Shaping an antibody Fv against a DUF3892 protein

How can an antibody complement a surface where arginines and an aspartate lie among aromatic and aliphatic side chains? Charged groups need water or a polar partner, while their greasy neighbors favor close burial. This site, on a DUF3892 domain-containing protein from Enterobacteriaceae, presents both demands. All structures and binding effects here come from computation, not from experiment.

Target sequence: MSTYYVYAVHYDSTHSHIEQLKVAQNGCSFIYWSRQEVVNRIYRRTDEFITAVATGNGNYERGALVIIDPVDGIYYLKTVADWTTRDNLGSLPEY

Starting Fv: VH: EVQLQQSGPELVKPGASVKMSCKASGYTFTDFYMHWVKQKPGQGLEWIGYIDPEDGSTKYNEKFKGKATLTSDKSSSTAYMELSSLTSEDSAVYYCARGTLFDYWGQGTLVTVSA VL: DIVMTQSPATLSVTPGDRVSLSCRASQSVDFWLHWYRQKSHESPRLLIKYPSLLNSGIPSRFSGSGSGSDFTLSINSVEPEDVGVYYCQNDDPDLTTFGSGTKLEIK

HC and LC mark the antibody's heavy and light chains, each numbered sequentially. At the start, HC lies against the target's Y43, R44, P70 and Y75, while LC meets its R45, W83 and the stretch from L65 to D69.

1. The HC L101V variant's predicted grip on the target is about the same as the starting design's. This CDR-H3 position touches the target's P70 with either side chain, so the smaller valine seems to supply enough nonpolar surface. The change is not kept.

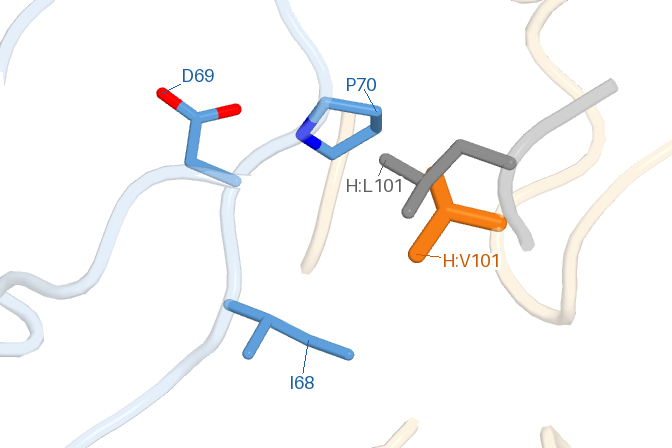
HC L101V beside the target's I68, D69 and P70, with the old side chain gray, the new one orange and target residues blue. Here and below, any dashes link polar atoms that lie close in one sampled model; the text follows the consensus of the predictions, so the two can differ.

2. What HC Y33R produces is weaker predicted binding. The CDR-H1 tyrosine rests against the target's Y43 and hydrogen-bonds to its R44, whereas the variant cannot be placed reliably. Trading an aromatic ring for a positive charge near R44 is a plausible cause. Tyrosine stays.

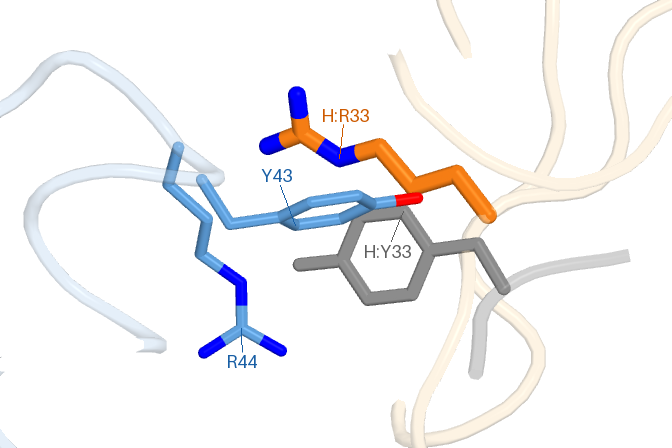
HC Y33R with the target's Y43 and R44.

3. HC Y50H with LC Y50V: predicted binding falls far below the best design so far. HC Y50, in CDR-H2, has no lasting target contact, but LC Y50, in CDR-L2, lies against the target's I67 and W83 and hydrogen-bonds to its I68 backbone. The variant's pose is uncertain. Valine's lack of a ring and hydroxyl makes the LC change the likelier cause, and both are dropped.

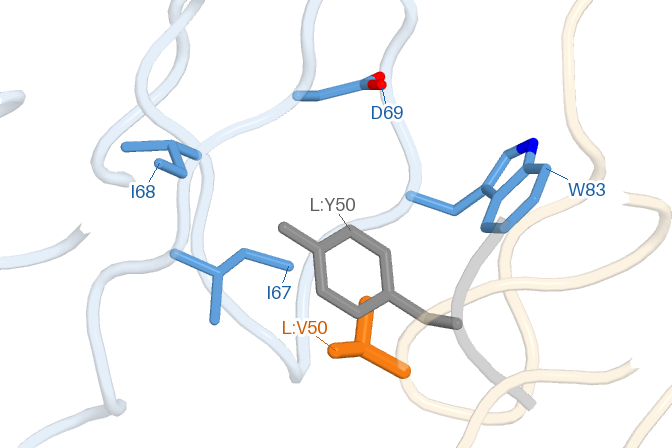
LC Y50V with the target's I67, I68, D69 and W83.

4. With HC Y33T and LC P93H, the modelled grip is much looser. The changes remove the ring beside the target's Y43 and the CDR-L3 proline against its R45. No dependable pose emerges to show which matters more, and neither is kept.

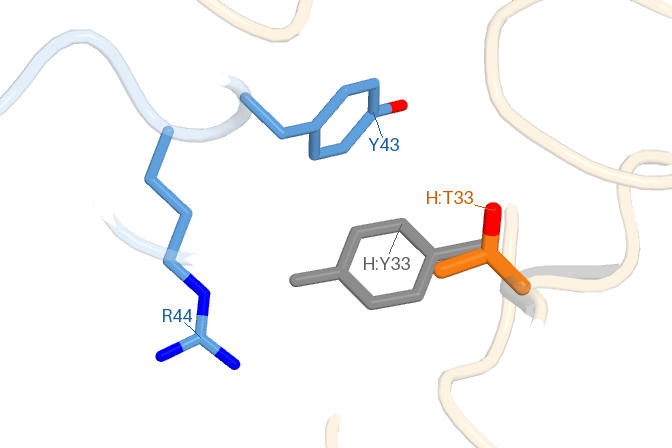
HC Y33T, laid onto the earlier design's pose, with the target's Y43 and R44.

5. HC G99D and HC L101F together leave predicted binding essentially unaltered. In CDR-H3, glycine's backbone hydrogen bond to the target's Y75 gives way to an aspartate that both touches and hydrogen-bonds to it, while phenylalanine keeps the contact with target P70. However, HC T100 loses its backbone bond to that same Y75, so gains and losses may cancel. The starting design remains the best so far.

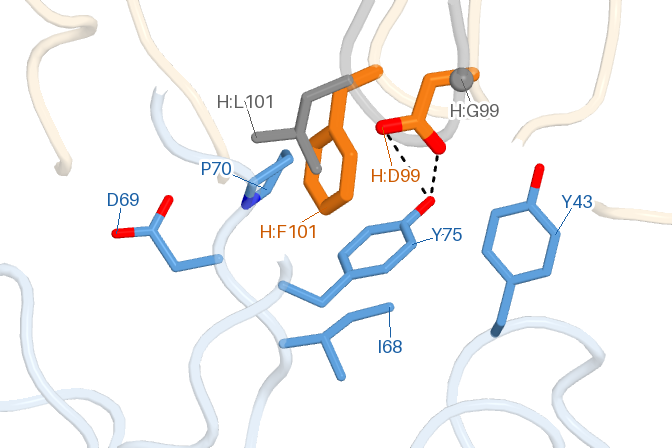
HC G99D and HC L101F with the target's Y43, P70 and Y75.

6. HC T100I with LC Y50I: computed binding is sharply down. The threonine touches the target's Y43 and bonds through its backbone to target Y75, but the variant has no trustworthy pose for comparison. Isoleucine at LC 50, like valine, cannot reproduce tyrosine's flat face or hydroxyl, though the HC change may also contribute. Both are discarded.

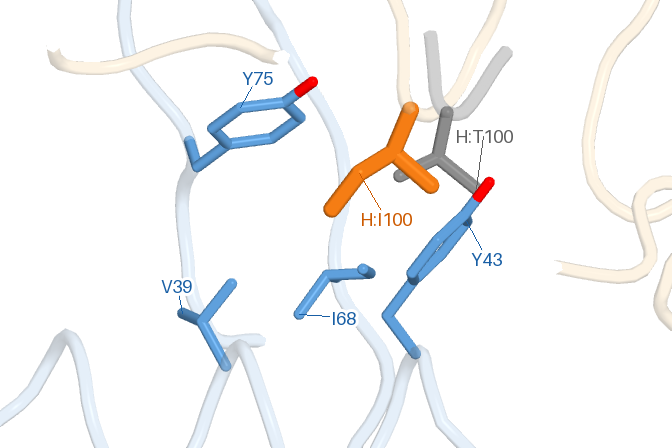
HC T100I with the target's V39, Y43, I68 and Y75.

7. The variant with HC Y50F and LC Y50L has a far looser predicted grip. Its placement is again unclear. Three aliphatic replacements for LC Y50 have now fared badly, suggesting that greasiness alone does not satisfy the target around I67 and I68, although each came with a second change. Both tyrosines stay.

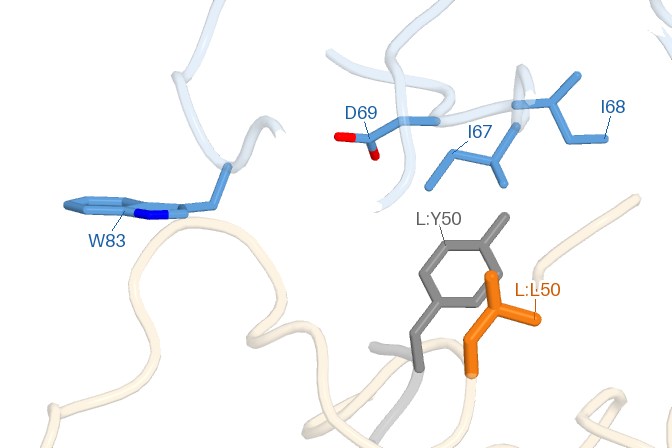
LC Y50L with the target's I67, I68, D69 and W83.

8. What LC D91H produces is much weaker modelled binding. This CDR-L3 aspartate makes a backbone hydrogen bond with the target's R45, and the histidine variant finds no convincing pose. Histidine has the same backbone, so the cost probably lies in its bulk or in losing a negative charge near the arginine. Aspartate is retained.

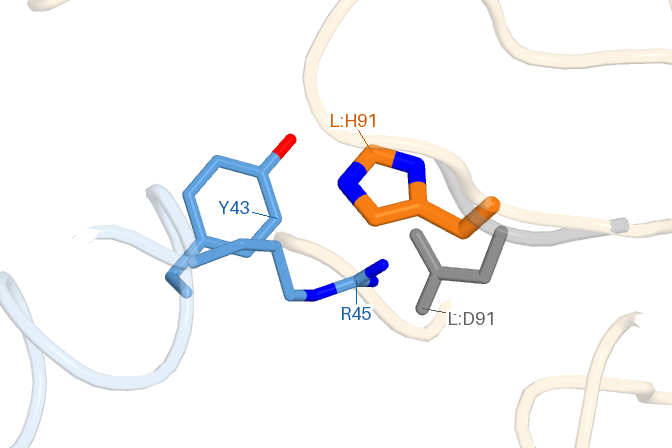
LC D91H, laid onto the earlier design's pose, with the target's Y43 and R45.

9. LC P93D: predicted binding drops steeply. An acid near the target's R45 looks attractive, yet the proline's contact with that arginine gives way to an unresolved pose. Proline may matter for holding CDR-L3 in shape or for its compact nonpolar surface, and it stays.

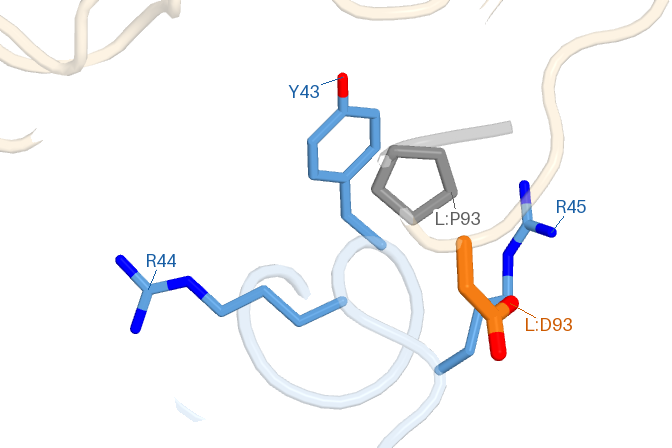
LC P93D, laid onto the earlier design's pose, with the target's Y43, R44 and R45.

10. With HC D103E and LC S52Q, the predicted grip is tighter than before. The CDR-H3 glutamate touches the target's P70, as aspartate did. In CDR-L2, glutamine reaches the target's W83, where serine had no steady contact. The added reach could explain the gain, but neither change is tested alone. Both enter the best design so far.

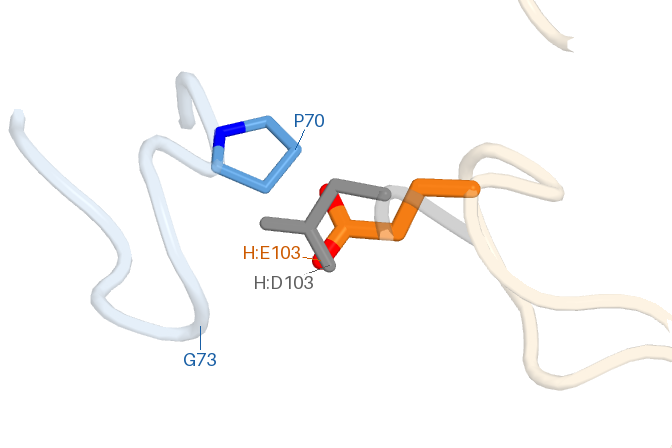
HC D103E with the target's P70 and G73.

11. LC W32Y yields much weaker predicted binding. Both rings at this CDR-L1 position lie against the target's R45, while a backbone hydrogen bond from HC G99 to target Y43 disappears. The smaller ring may cover the arginine less well, but the contacts hardly explain so large a drop. Tryptophan remains.

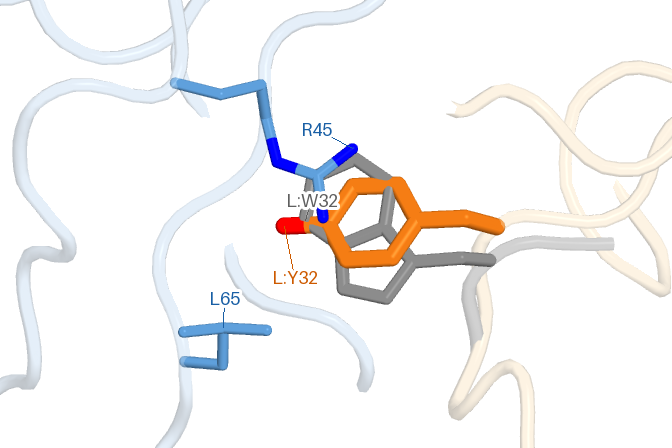
LC W32Y with the target's R45 and L65.

12. HC F32E: computed binding is up against the best design so far. The CDR-H1 phenylalanine sits against the target's Y43 and Y75. Glutamate keeps both contacts and hydrogen-bonds to both tyrosines, whose hydroxyls are natural partners for a carboxylate. That appears to outweigh losing the HC G99 backbone bond to target Y43. The change is carried forward.

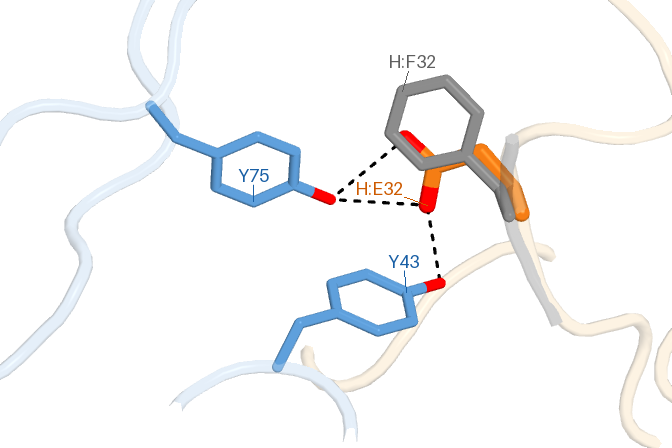
HC F32E with the target's Y43 and Y75.

13. The variant with HC E103W and LC P93W has a much looser modelled grip. Bulky indoles replace the side chains touching the target's P70 and R45, and no reliable arrangement results. Crowding is possible, as is the loss of proline already suspected in design 9. Neither change is kept.

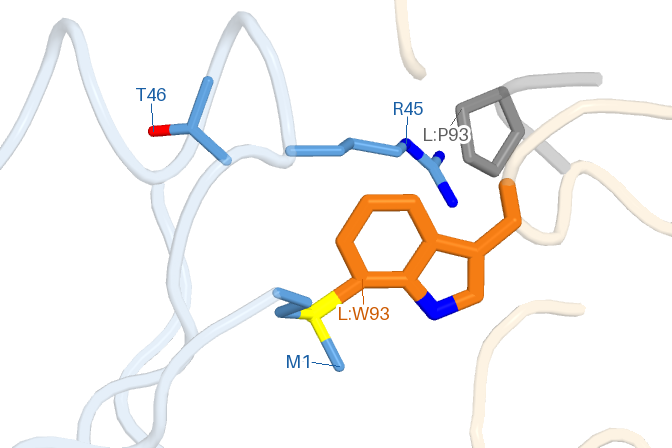
LC P93W with the target's M1, R45 and T46.

14. What HC T100R and LC W32Y produce together is tighter predicted binding. Threonine by now touches only the target's Y43, whereas arginine stretches across its Y43, R45, I68 and Y75 and restores the backbone bond to Y75. This coverage seems to offset the nearby like charge of R45. LC Y32 keeps tryptophan's contacts with target R45 and L65. Since LC W32Y fared badly alone, its effect may depend on the arginine or on HC E32. Both changes are adopted.

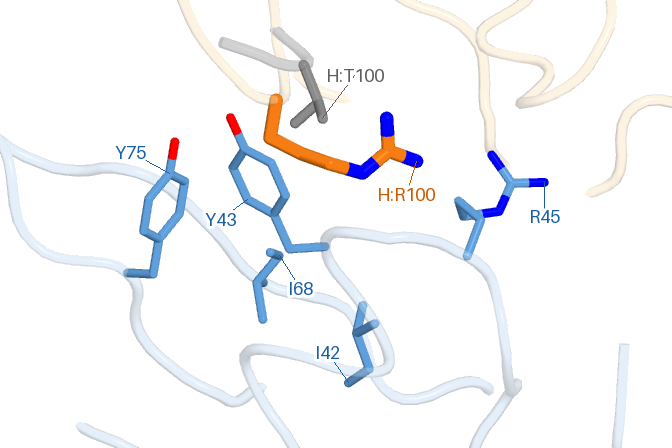
HC T100R with the target's I42, Y43, R45, I68 and Y75.

15. HC E103Y with LC K49E: predicted binding is far down. Tyrosine still touches the target's P70, but the framework lysine's salt bridge to target D69 and hydrogen bond to the P70 backbone give way to an acid facing an acid. The pose shifts, separating HC R100, HC L101 and LC F31 from the target's Y75, P70 and V80, respectively. Repulsion is the likely cause, though not isolated, and both changes are dropped.

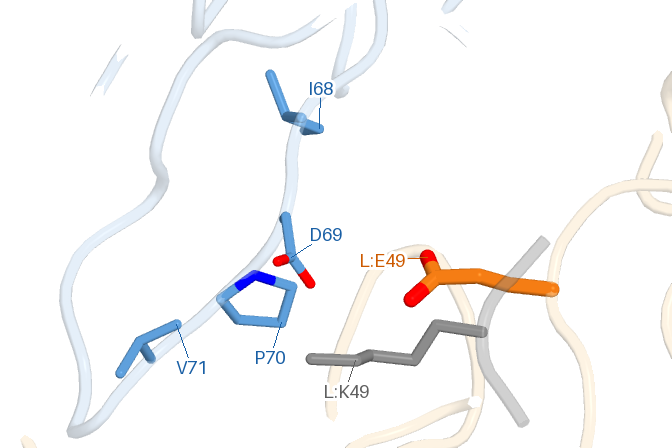
LC K49E with the target's I68, D69, P70 and V71.

16. With LC Y32H and LC L53R, the predicted grip is looser. Histidine keeps the contact with target R45 but loses L65. In CDR-L2, arginine gives up leucine's contact with target W83, gaining a salt bridge to D69 and hydrogen bonds to the backbone of T79, V80 and D82, but approaching the positive K78. LC D91 also loses its backbone bond to target R45. The new polar contacts apparently do not repay these costs, and neither change is kept.

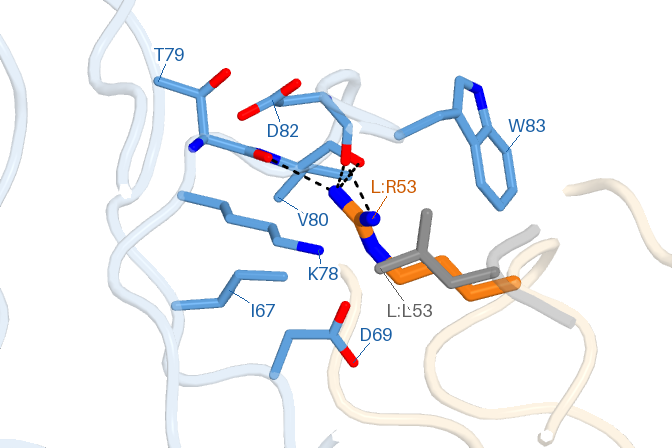
LC L53R with the target's D69, K78, T79, V80, D82 and W83.

Design 14 is the best overall, carrying HC F32E, T100R and D103E with LC W32Y and S52Q. It is predicted to bind far better than the start, with moderate confidence in the modelled interface.

Final Fv: VH: EVQLQQSGPELVKPGASVKMSCKASGYTFTDEYMHWVKQKPGQGLEWIGYIDPEDGSTKYNEKFKGKATLTSDKSSSTAYMELSSLTSEDSAVYYCARGRLFEYWGQGTLVTVSA VL: DIVMTQSPATLSVTPGDRVSLSCRASQSVDFYLHWYRQKSHESPRLLIKYPQLLNSGIPSRFSGSGSGSDFTLSINSVEPEDVGVYYCQNDDPDLTTFGSGTKLEIK

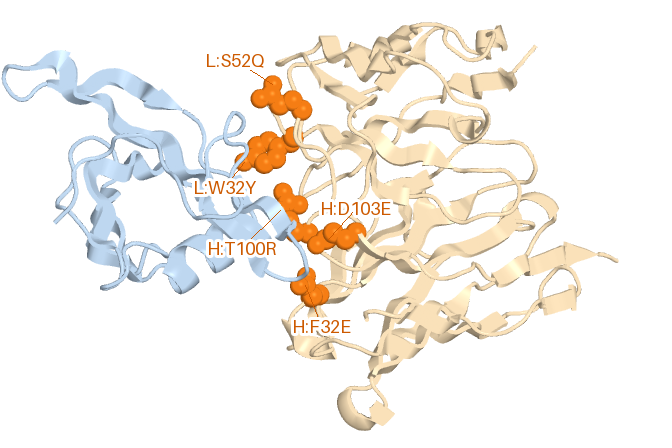
The final complex, with the target pale blue, the binder pale orange and side chains that differ from the start as orange spheres.

The predictions favor meeting the target's Y43 and Y75 with a hydrogen-bonding acid at HC 32, an aromatic ring at HC 33 and, in combination with LC Y32, a long arginine at HC 100. Around target R45, they favor keeping LC P93 and LC D91, which forms a salt bridge with it in the final model. Along target I67 to P70, they favor tyrosine at LC 50 and a positive charge at LC 49, while HC 101 appears tolerant of different nonpolar side chains. LC Q52 and L53 cover target W83, with the glutamine also bonding to the V80 backbone. They argue against arginine at HC 33, histidine at LC 91, replacing LC P93 or shrinking LC 32 in isolation and, on evidence from paired changes, against aliphatic residues at LC 50 or an acid facing target D69.